The starting design is a 64-residue minibinder that lays two helices against the damage-inducible protein DinB from Blastopirellula. All structures and effects on binding described here come from computation, not from measurement.

Target sequence: MSRILINQYVRWLEYEQDAHAKTLAALSAVPVEKQEEPEFKKAIRIMAHLAVARHKWMVRFGRALDMHTNFFPDDWTLDTLAAELAASHQLWEGYLGSVEEDAELGEYFEYVSSDASPCRSMIGDVVTQLFGHSWYHRGQVAMLVKMLGGEPAATDFVYWSREIIA

Starting design: MSKLPFDYLAELGRYYPEKGGYVAKWLKRAFRKVIADPESSGEEKEIARELLRRVEEADERRKR

Here is the predicted structure of the unmutated complex.
């Protein structure tokens, strides 16, 4: 029974938790007077979308009840965002822990897209989407933080994964 | 590791019993684990058996 892919995805999920914590810290450190700017609200909305998208995949898997009517919430505080990212992380951590072997990641499942189209996806592609989607949007947030005069988080995977020796 | 609290798992089983495919597969797996786990209470096992039966019956209806 191979678990190489499962273990790699678990490792990537650990990275994601660290990357989101750093991104939240960078947003929190933006000067308070800049936190009312449209660019700051956009950065929060983008990160909120990450949390909602991650939750809705778990809804499609039957592992969560649908709590979100909006894919791009525009009224979240940093505290709400942090709580929702943590909640979605717990759901995904539990899901990946429930996968018994790599072969299950090659299975397909049917669902309805957000625009009501019937579709199907390979499970492993959904997990890949989770991570790629986060990288894409964290890049957007890093640029917005810089525009607001803040210091964007350095969330490159290699900065988390590498070990400094001697 | 994190696991779903039993009350939430039971709620999912009540909300999703007619879903097939991947949803049904994981629900059956989760309820079977509750039934087999010596740390589960008698009440939890009884509820899990009932919810497992509902998922299994829905699968049988889809095959007909």
């Amino acid at each position: 029974m191979s678990r190489i892919l499962i273990n790699q995805y678990v490792r990537w999920l650990e990275y994601e938790q660290d990357a989101h914590a750093k991104t939240l810290a960078a947003l929190s450190a933006v000067p308070v007077e800049k936190q009312e700017e449209p660019e700051f609200k956009k950065a929060i909305r983008i990160m909120a979308h990450l949390a909602v998208a991650r939750h809705k995949w778990m809804v499609r898997f039957g592992r969560a009840l649908d709590m979100h009517t909006n894919f791009f919430p525009d009224d979240w505080t940093l505290d709400t965002l942090a709580a929702e990212l943590a909640a979605s992380h717990q759901l995904w951590e539990g899901y990946l822990g429930s996968v018994e072997e790599d072969a299950e990641l090659g299975e397909y499942f049917e669902y309805v897209s957000s625009d009501a189209s019937p579709c199907r996806s390979m499970i492993g592609d959904v997990v890949t989407q989770l991570f790629g989607h986060s990288w894409y949007h964290r890049g957007q947030v890093a640029m917005l933080v810089k525009m607001l005069g803040g210091e964007p988080a350095a969330t490159d995977f290699v900065y988390w994964s590498r070990e400094i020796i001697a | 590791m994190s696991k779903l609290p039993f009350d939430y798992l039971a709620e999912l089983g009540r909300y999703y019993p007619e879903k097939g495919g991947y949803v049904a597969k994981w629900l059956k797996r989760a309820f079977r684990k509750v039934i087999a786990d010596p740390e589960s209470s008698g009440e939890e096992k009884e509820i899990a058996r009932e919810l497992l039966r509902r998922v299994e019956e829905a699968d049988e209806r889809r095959k007909r």

Both helices meet a target loop running from G62 to D66. On the first helix, Y8, E11, L12 and Y15 gather around target L65, while Y8 and Y16 hydrogen-bond to the loop's backbone. On the second, Y22 sits among target F61, Y95, F109 and I123, V23 and W26 cover the start of the loop, and K25 and R29 pair with target glutamates. Each candidate is compared with the parent, the best design up to that point.

The first candidate carries R29→K, and the prediction is a probable gain in affinity. The arginine hydrogen-bonds to the backbone of target S98 and forms salt bridges with E100 and E104. Lysine keeps the bonds to S98 and E100 but releases E104, which now packs against binder Y22 and hydrogen-bonds to it. The benefit may come from this exchange of partners. The candidate becomes the parent.

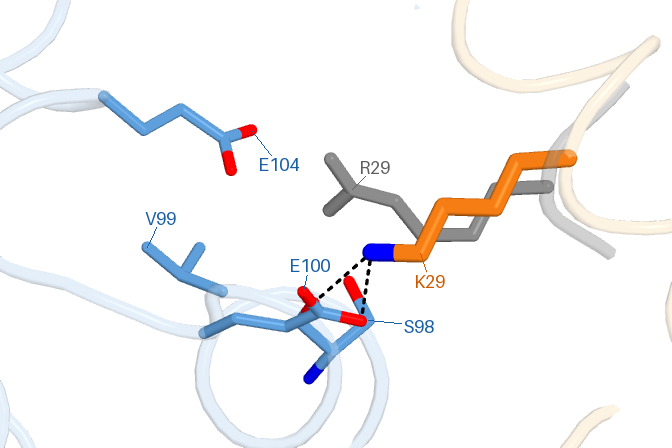
R29→K beside target S98, E100 and E104, with the old side chain in gray, the new one in orange and target residues in blue. Here and below, any dashes link polar atoms that lie close in one sampled model; the text counts only contacts that most of the models share.

For the S2→P variant, the predicted strength of binding stays about the same. Serine, in a loop at the start of the binder, only grazes target Q90 and G94, and proline similarly grazes E93 and G94. There seems to be little here to gain or lose, and the parent keeps S2.

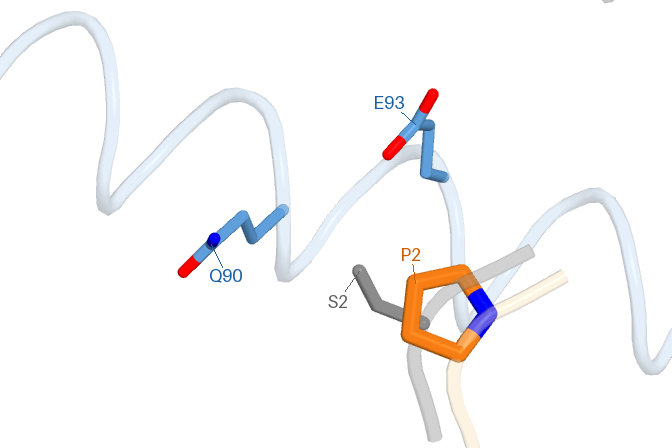
S2→P near target Q90 and E93.

The Y15→K/V23→A variant is predicted to bind the target better. Lysine gives up most of the tyrosine's contact with target L65. Alanine still rests on target F61 but no longer packs against G62 as valine does, and binder Y16 gains packing against target A64. A smaller residue at 23 may let the helices settle against the loop, although neither replacement can be credited separately. Both are carried forward.

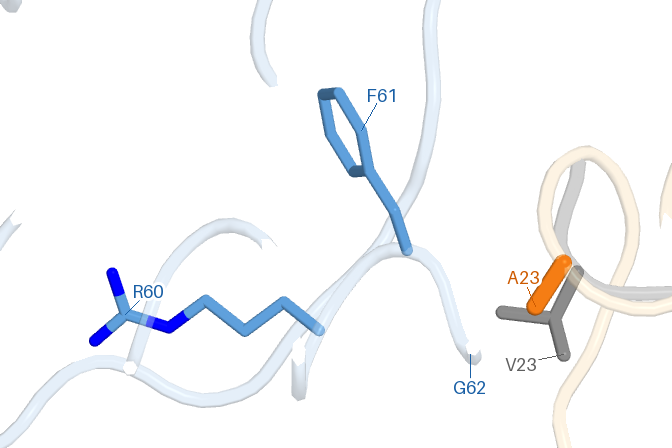
V23→A beside target R60, F61 and G62.

Engagement of the target by the L12→V/A23→E variant wanes sharply in the prediction. In the parent, L12 lies across target R63, A64 and L65, and A23 meets target F61; the candidate has no reliable bound arrangement. Valine is shorter than leucine and less suited to a helix, while glutamate brings a charge up to a nonpolar surface. Either could be responsible, and neither is kept.

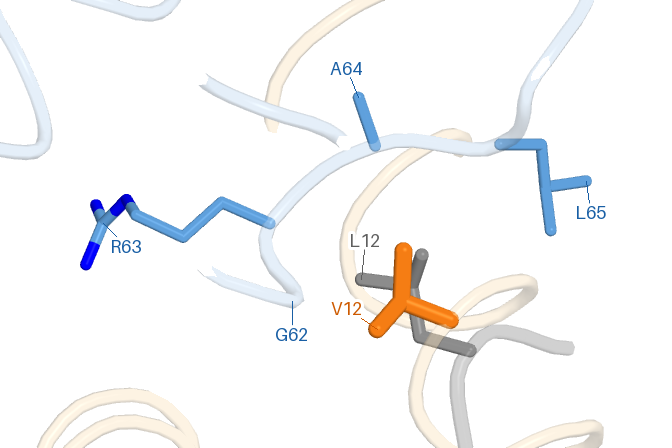
L12→V beside target G62, R63, A64 and L65.

The reading for Y16→W/A23→L is a probable large loss in predicted affinity. The parent's Y16 packs against target G62 and A64 and bonds to the A64 backbone, with A23 against target F61. The candidate cannot be placed with confidence. Both replacements add bulk, and tryptophan lacks the tyrosine hydroxyl, so crowding and a lost hydrogen bond are both plausible causes. The parent stands.

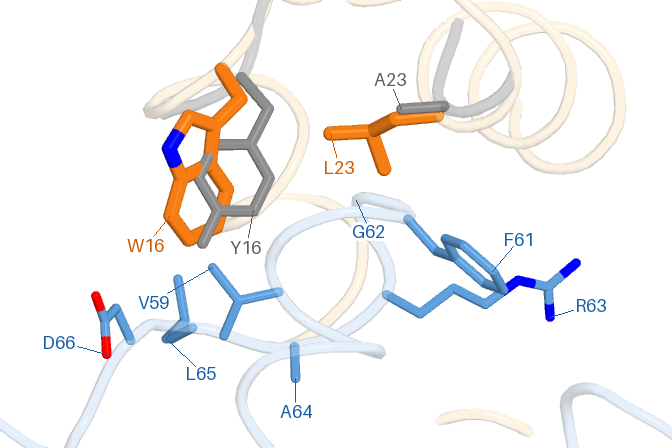
Y16→W/A23→L laid onto the parent's pose, with target V59 and F61 through D66.

For the L27→K variant, the computed strength of binding shrinks greatly. Leucine and lysine alike only brush target G62, so the direct contact explains little. The difference appears at binder Y16, which loses its packing on target G62 and A64 and its backbone hydrogen bond, and leans on L65 instead. L27 may therefore help hold the binder's helices in register. Leucine stays.

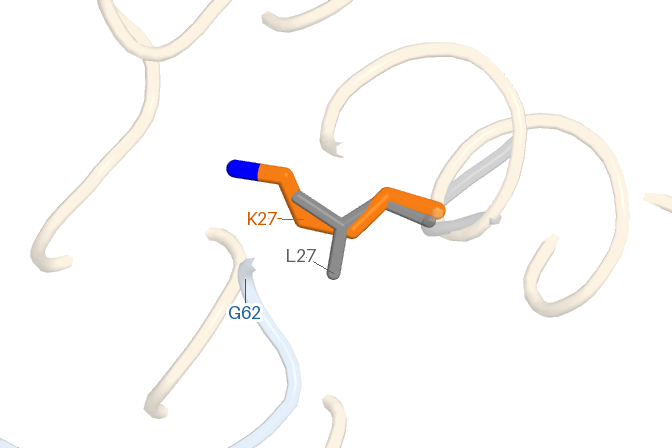
L27→K near target G62.

The Y22→L variant is expected to bind the target worse. Leucine retains the nonpolar contacts with target F61, F109 and I123 but loses both packing and hydrogen bonds with Y95 and E104. Binder A23 also slips from target F61. This pocket appears to want a ring for its nonpolar walls and a hydroxyl for its polar edge, so hydrophobicity alone falls short. The parent keeps Y22.

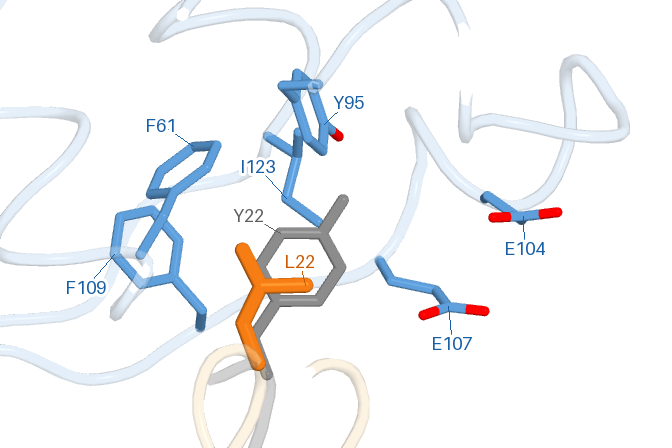
Y22→L among target F61, Y95, E104, F109 and I123.

Modelled engagement of the target by the W26→L variant falls steeply. Tryptophan covers target G62 and R63, and with leucine no dependable complex emerges. Because glycine has no side chain, it leaves backbone open to a broad, flat ring, which a smaller branched group probably cannot replace. The replacement is dropped.

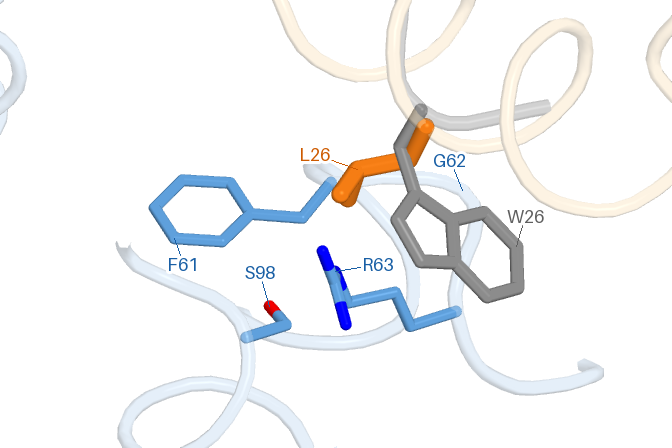
W26→L laid onto the parent's pose, with target F61, G62, R63 and S98.

For L12→M, the prediction points to a large loss in affinity. Leucine's packing on target R63, A64 and L65 gives way to an uncertain placement of the whole binder. Methionine is nonpolar and similar in size, but unbranched and more flexible, which suggests that this site depends on leucine's particular shape. L12 remains.

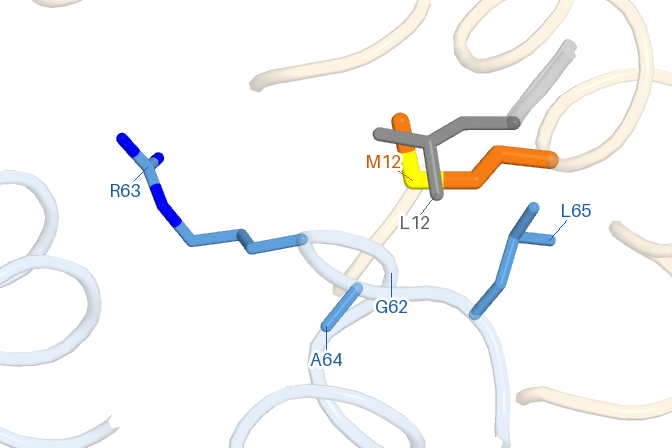
L12→M beside target G62, R63, A64 and L65.

For the Y8→I variant, the predicted strength of binding shrinks. Tyrosine lies against target A64 and L65 and hydrogen-bonds to the L65 backbone, whereas isoleucine makes no lasting contact. It has no hydroxyl and is probably too short to reach the loop. The parent is unchanged.

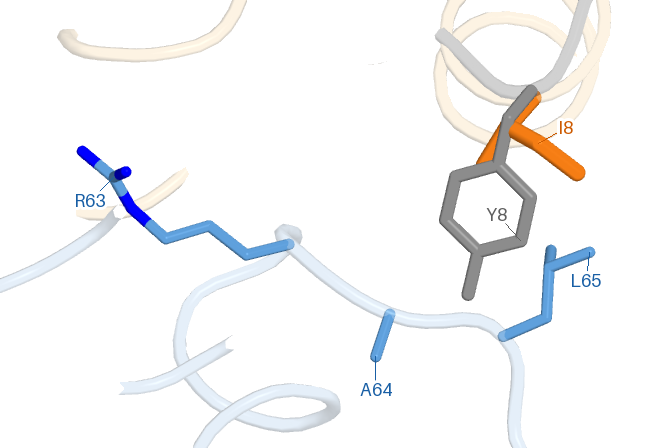
Y8→I near target R63, A64 and L65.

The L27→S variant is predicted to bind the target far worse. Although the leucine hardly meets target G62, the candidate finds no convincing position on the target. A long charged residue and a small polar one have now both fared badly here, supporting the inference that the binder needs a nonpolar side chain at 27 for its own structure. Leucine is again retained.

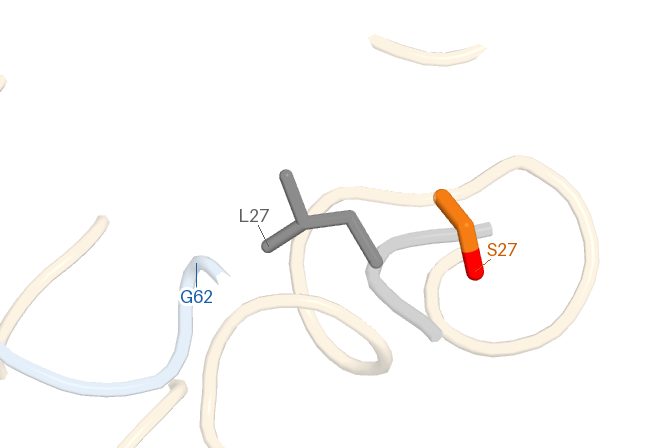
L27→S laid onto the parent's pose, near target G62.

Computed engagement of the target by the Y16→N variant wanes. Tyrosine's packing on target G62 and A64 and its bond to the A64 backbone are reduced to glancing contacts with target V59 and G62. Asparagine can form hydrogen bonds but apparently lacks the reach. A new salt bridge between binder R62 and target E110 does not make up the difference, and Y16 stays.

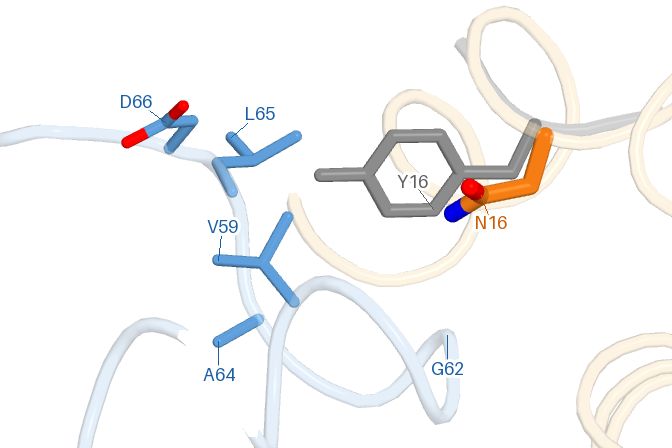
Y16→N near target V59, G62, A64 and L65.

The reading for P17→A is a probable gain in predicted affinity. Neither residue makes steady contact with the target, and binder A23 loosens its contact with target F61, so the interface does not explain the gain. Proline lacks the backbone amide hydrogen used in helical bonding, and alanine may steady the first helix next to Y16. This candidate becomes the parent.

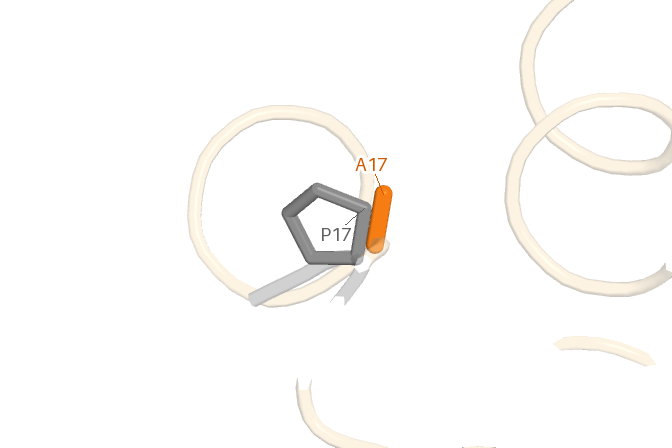
P17→A, with no target residue close enough to be drawn.

For the E11→F/Y22→Q variant, the expected strength of binding drops greatly. In the parent, E11 rests on target L65 and Y22 fills the pocket around target F61; the candidate has no trustworthy bound pose. Given the result with leucine at 22, losing the tyrosine is a likely contributor, but the effect of phenylalanine at 11 cannot be separated from it. Both are discarded.

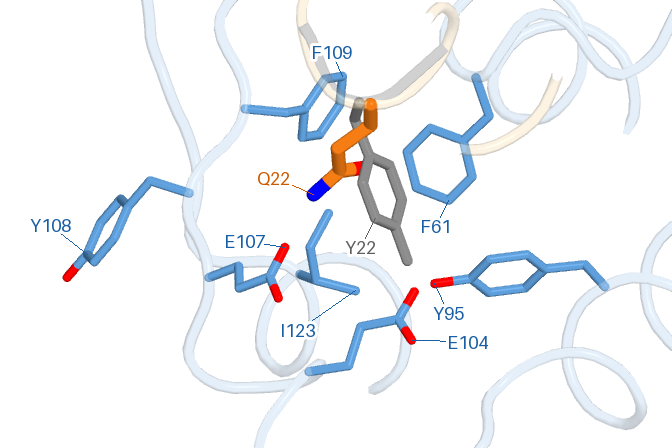
Y22→Q laid onto the parent's pose, among target F61, Y95, E104, F109 and I123.

The Y22→P/W26→G variant is modelled to bind the target much worse. Proline still touches target F61, F109 and I123 but loses Y95 and E104, and glycine keeps none of the tryptophan's packing on target G62 and R63. Binder K19 also leaves target R60. A new backbone hydrogen bond from binder A23 to target F61 and a salt bridge from binder K25 to target E104 do not compensate. Besides removing two aromatic side chains, these replacements probably weaken the second helix. The parent stands.

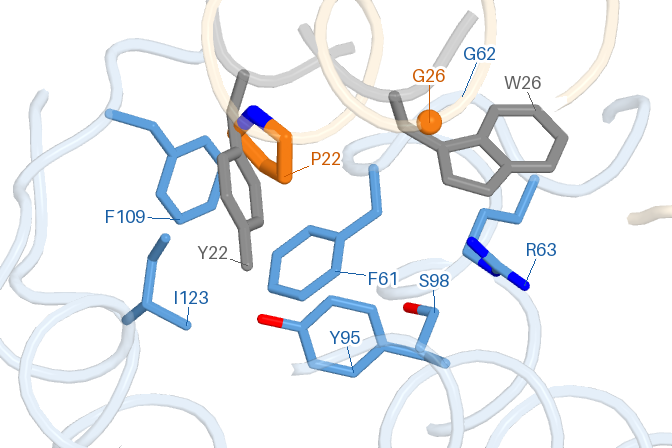
Y22→P/W26→G with target F61, G62, R63, Y95, F109 and I123.

Predicted engagement of the target by the A23→D variant declines sharply. Alanine lies lightly against target R60, F61 and G62, and with aspartate the binder cannot be reliably positioned. A carboxylate in this narrow space would probably shed water without finding a good partner. Alanine is kept.

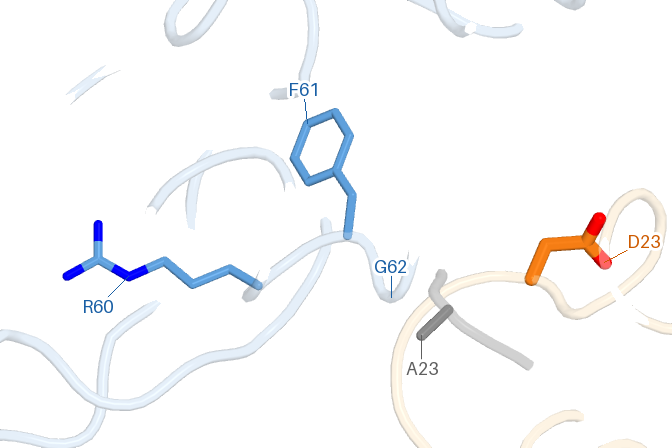
A23→D beside target R60, F61 and G62.

The best design overall carries Y15→K/P17→A/V23→A/R29→K. Its interface is modelled with confidence, and it is predicted to bind far better than the starting design.

Final design: MSKLPFDYLAELGRKYAEKGGYAAKWLKKAFRKVIADPESSGEEKEIARELLRRVEEADERRKR

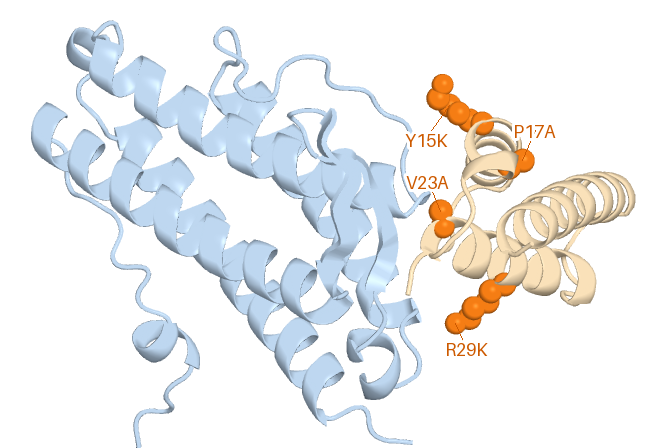
The final complex, with the target in pale blue, the binder in pale orange and the side chains that differ from the start as orange spheres.

The predictions favor a binder that grips the target loop from G62 to L65 and fills the neighboring pocket. On the loop, this means tyrosines at binder positions 8 and 16 to reach the backbone, leucine at 12 for a close nonpolar fit, and tryptophan at 26 to cover target G62 and R63. In the pocket, tyrosine at 22 combines packing against target F61, F109 and I123 with hydrogen bonds to Y95 and E104. At the edge, lysines at 25 and 29 meet target E107 and E100, with lysine preferred to arginine at 29.

Supporting positions matter too: the predictions favor leucine at 27, alanine over proline at 17 and, less certainly, a small uncharged residue at 23. They argue against shortening the interface aromatics, making even a conservative change to methionine at 12, putting an acid at 23, or making position 27 polar.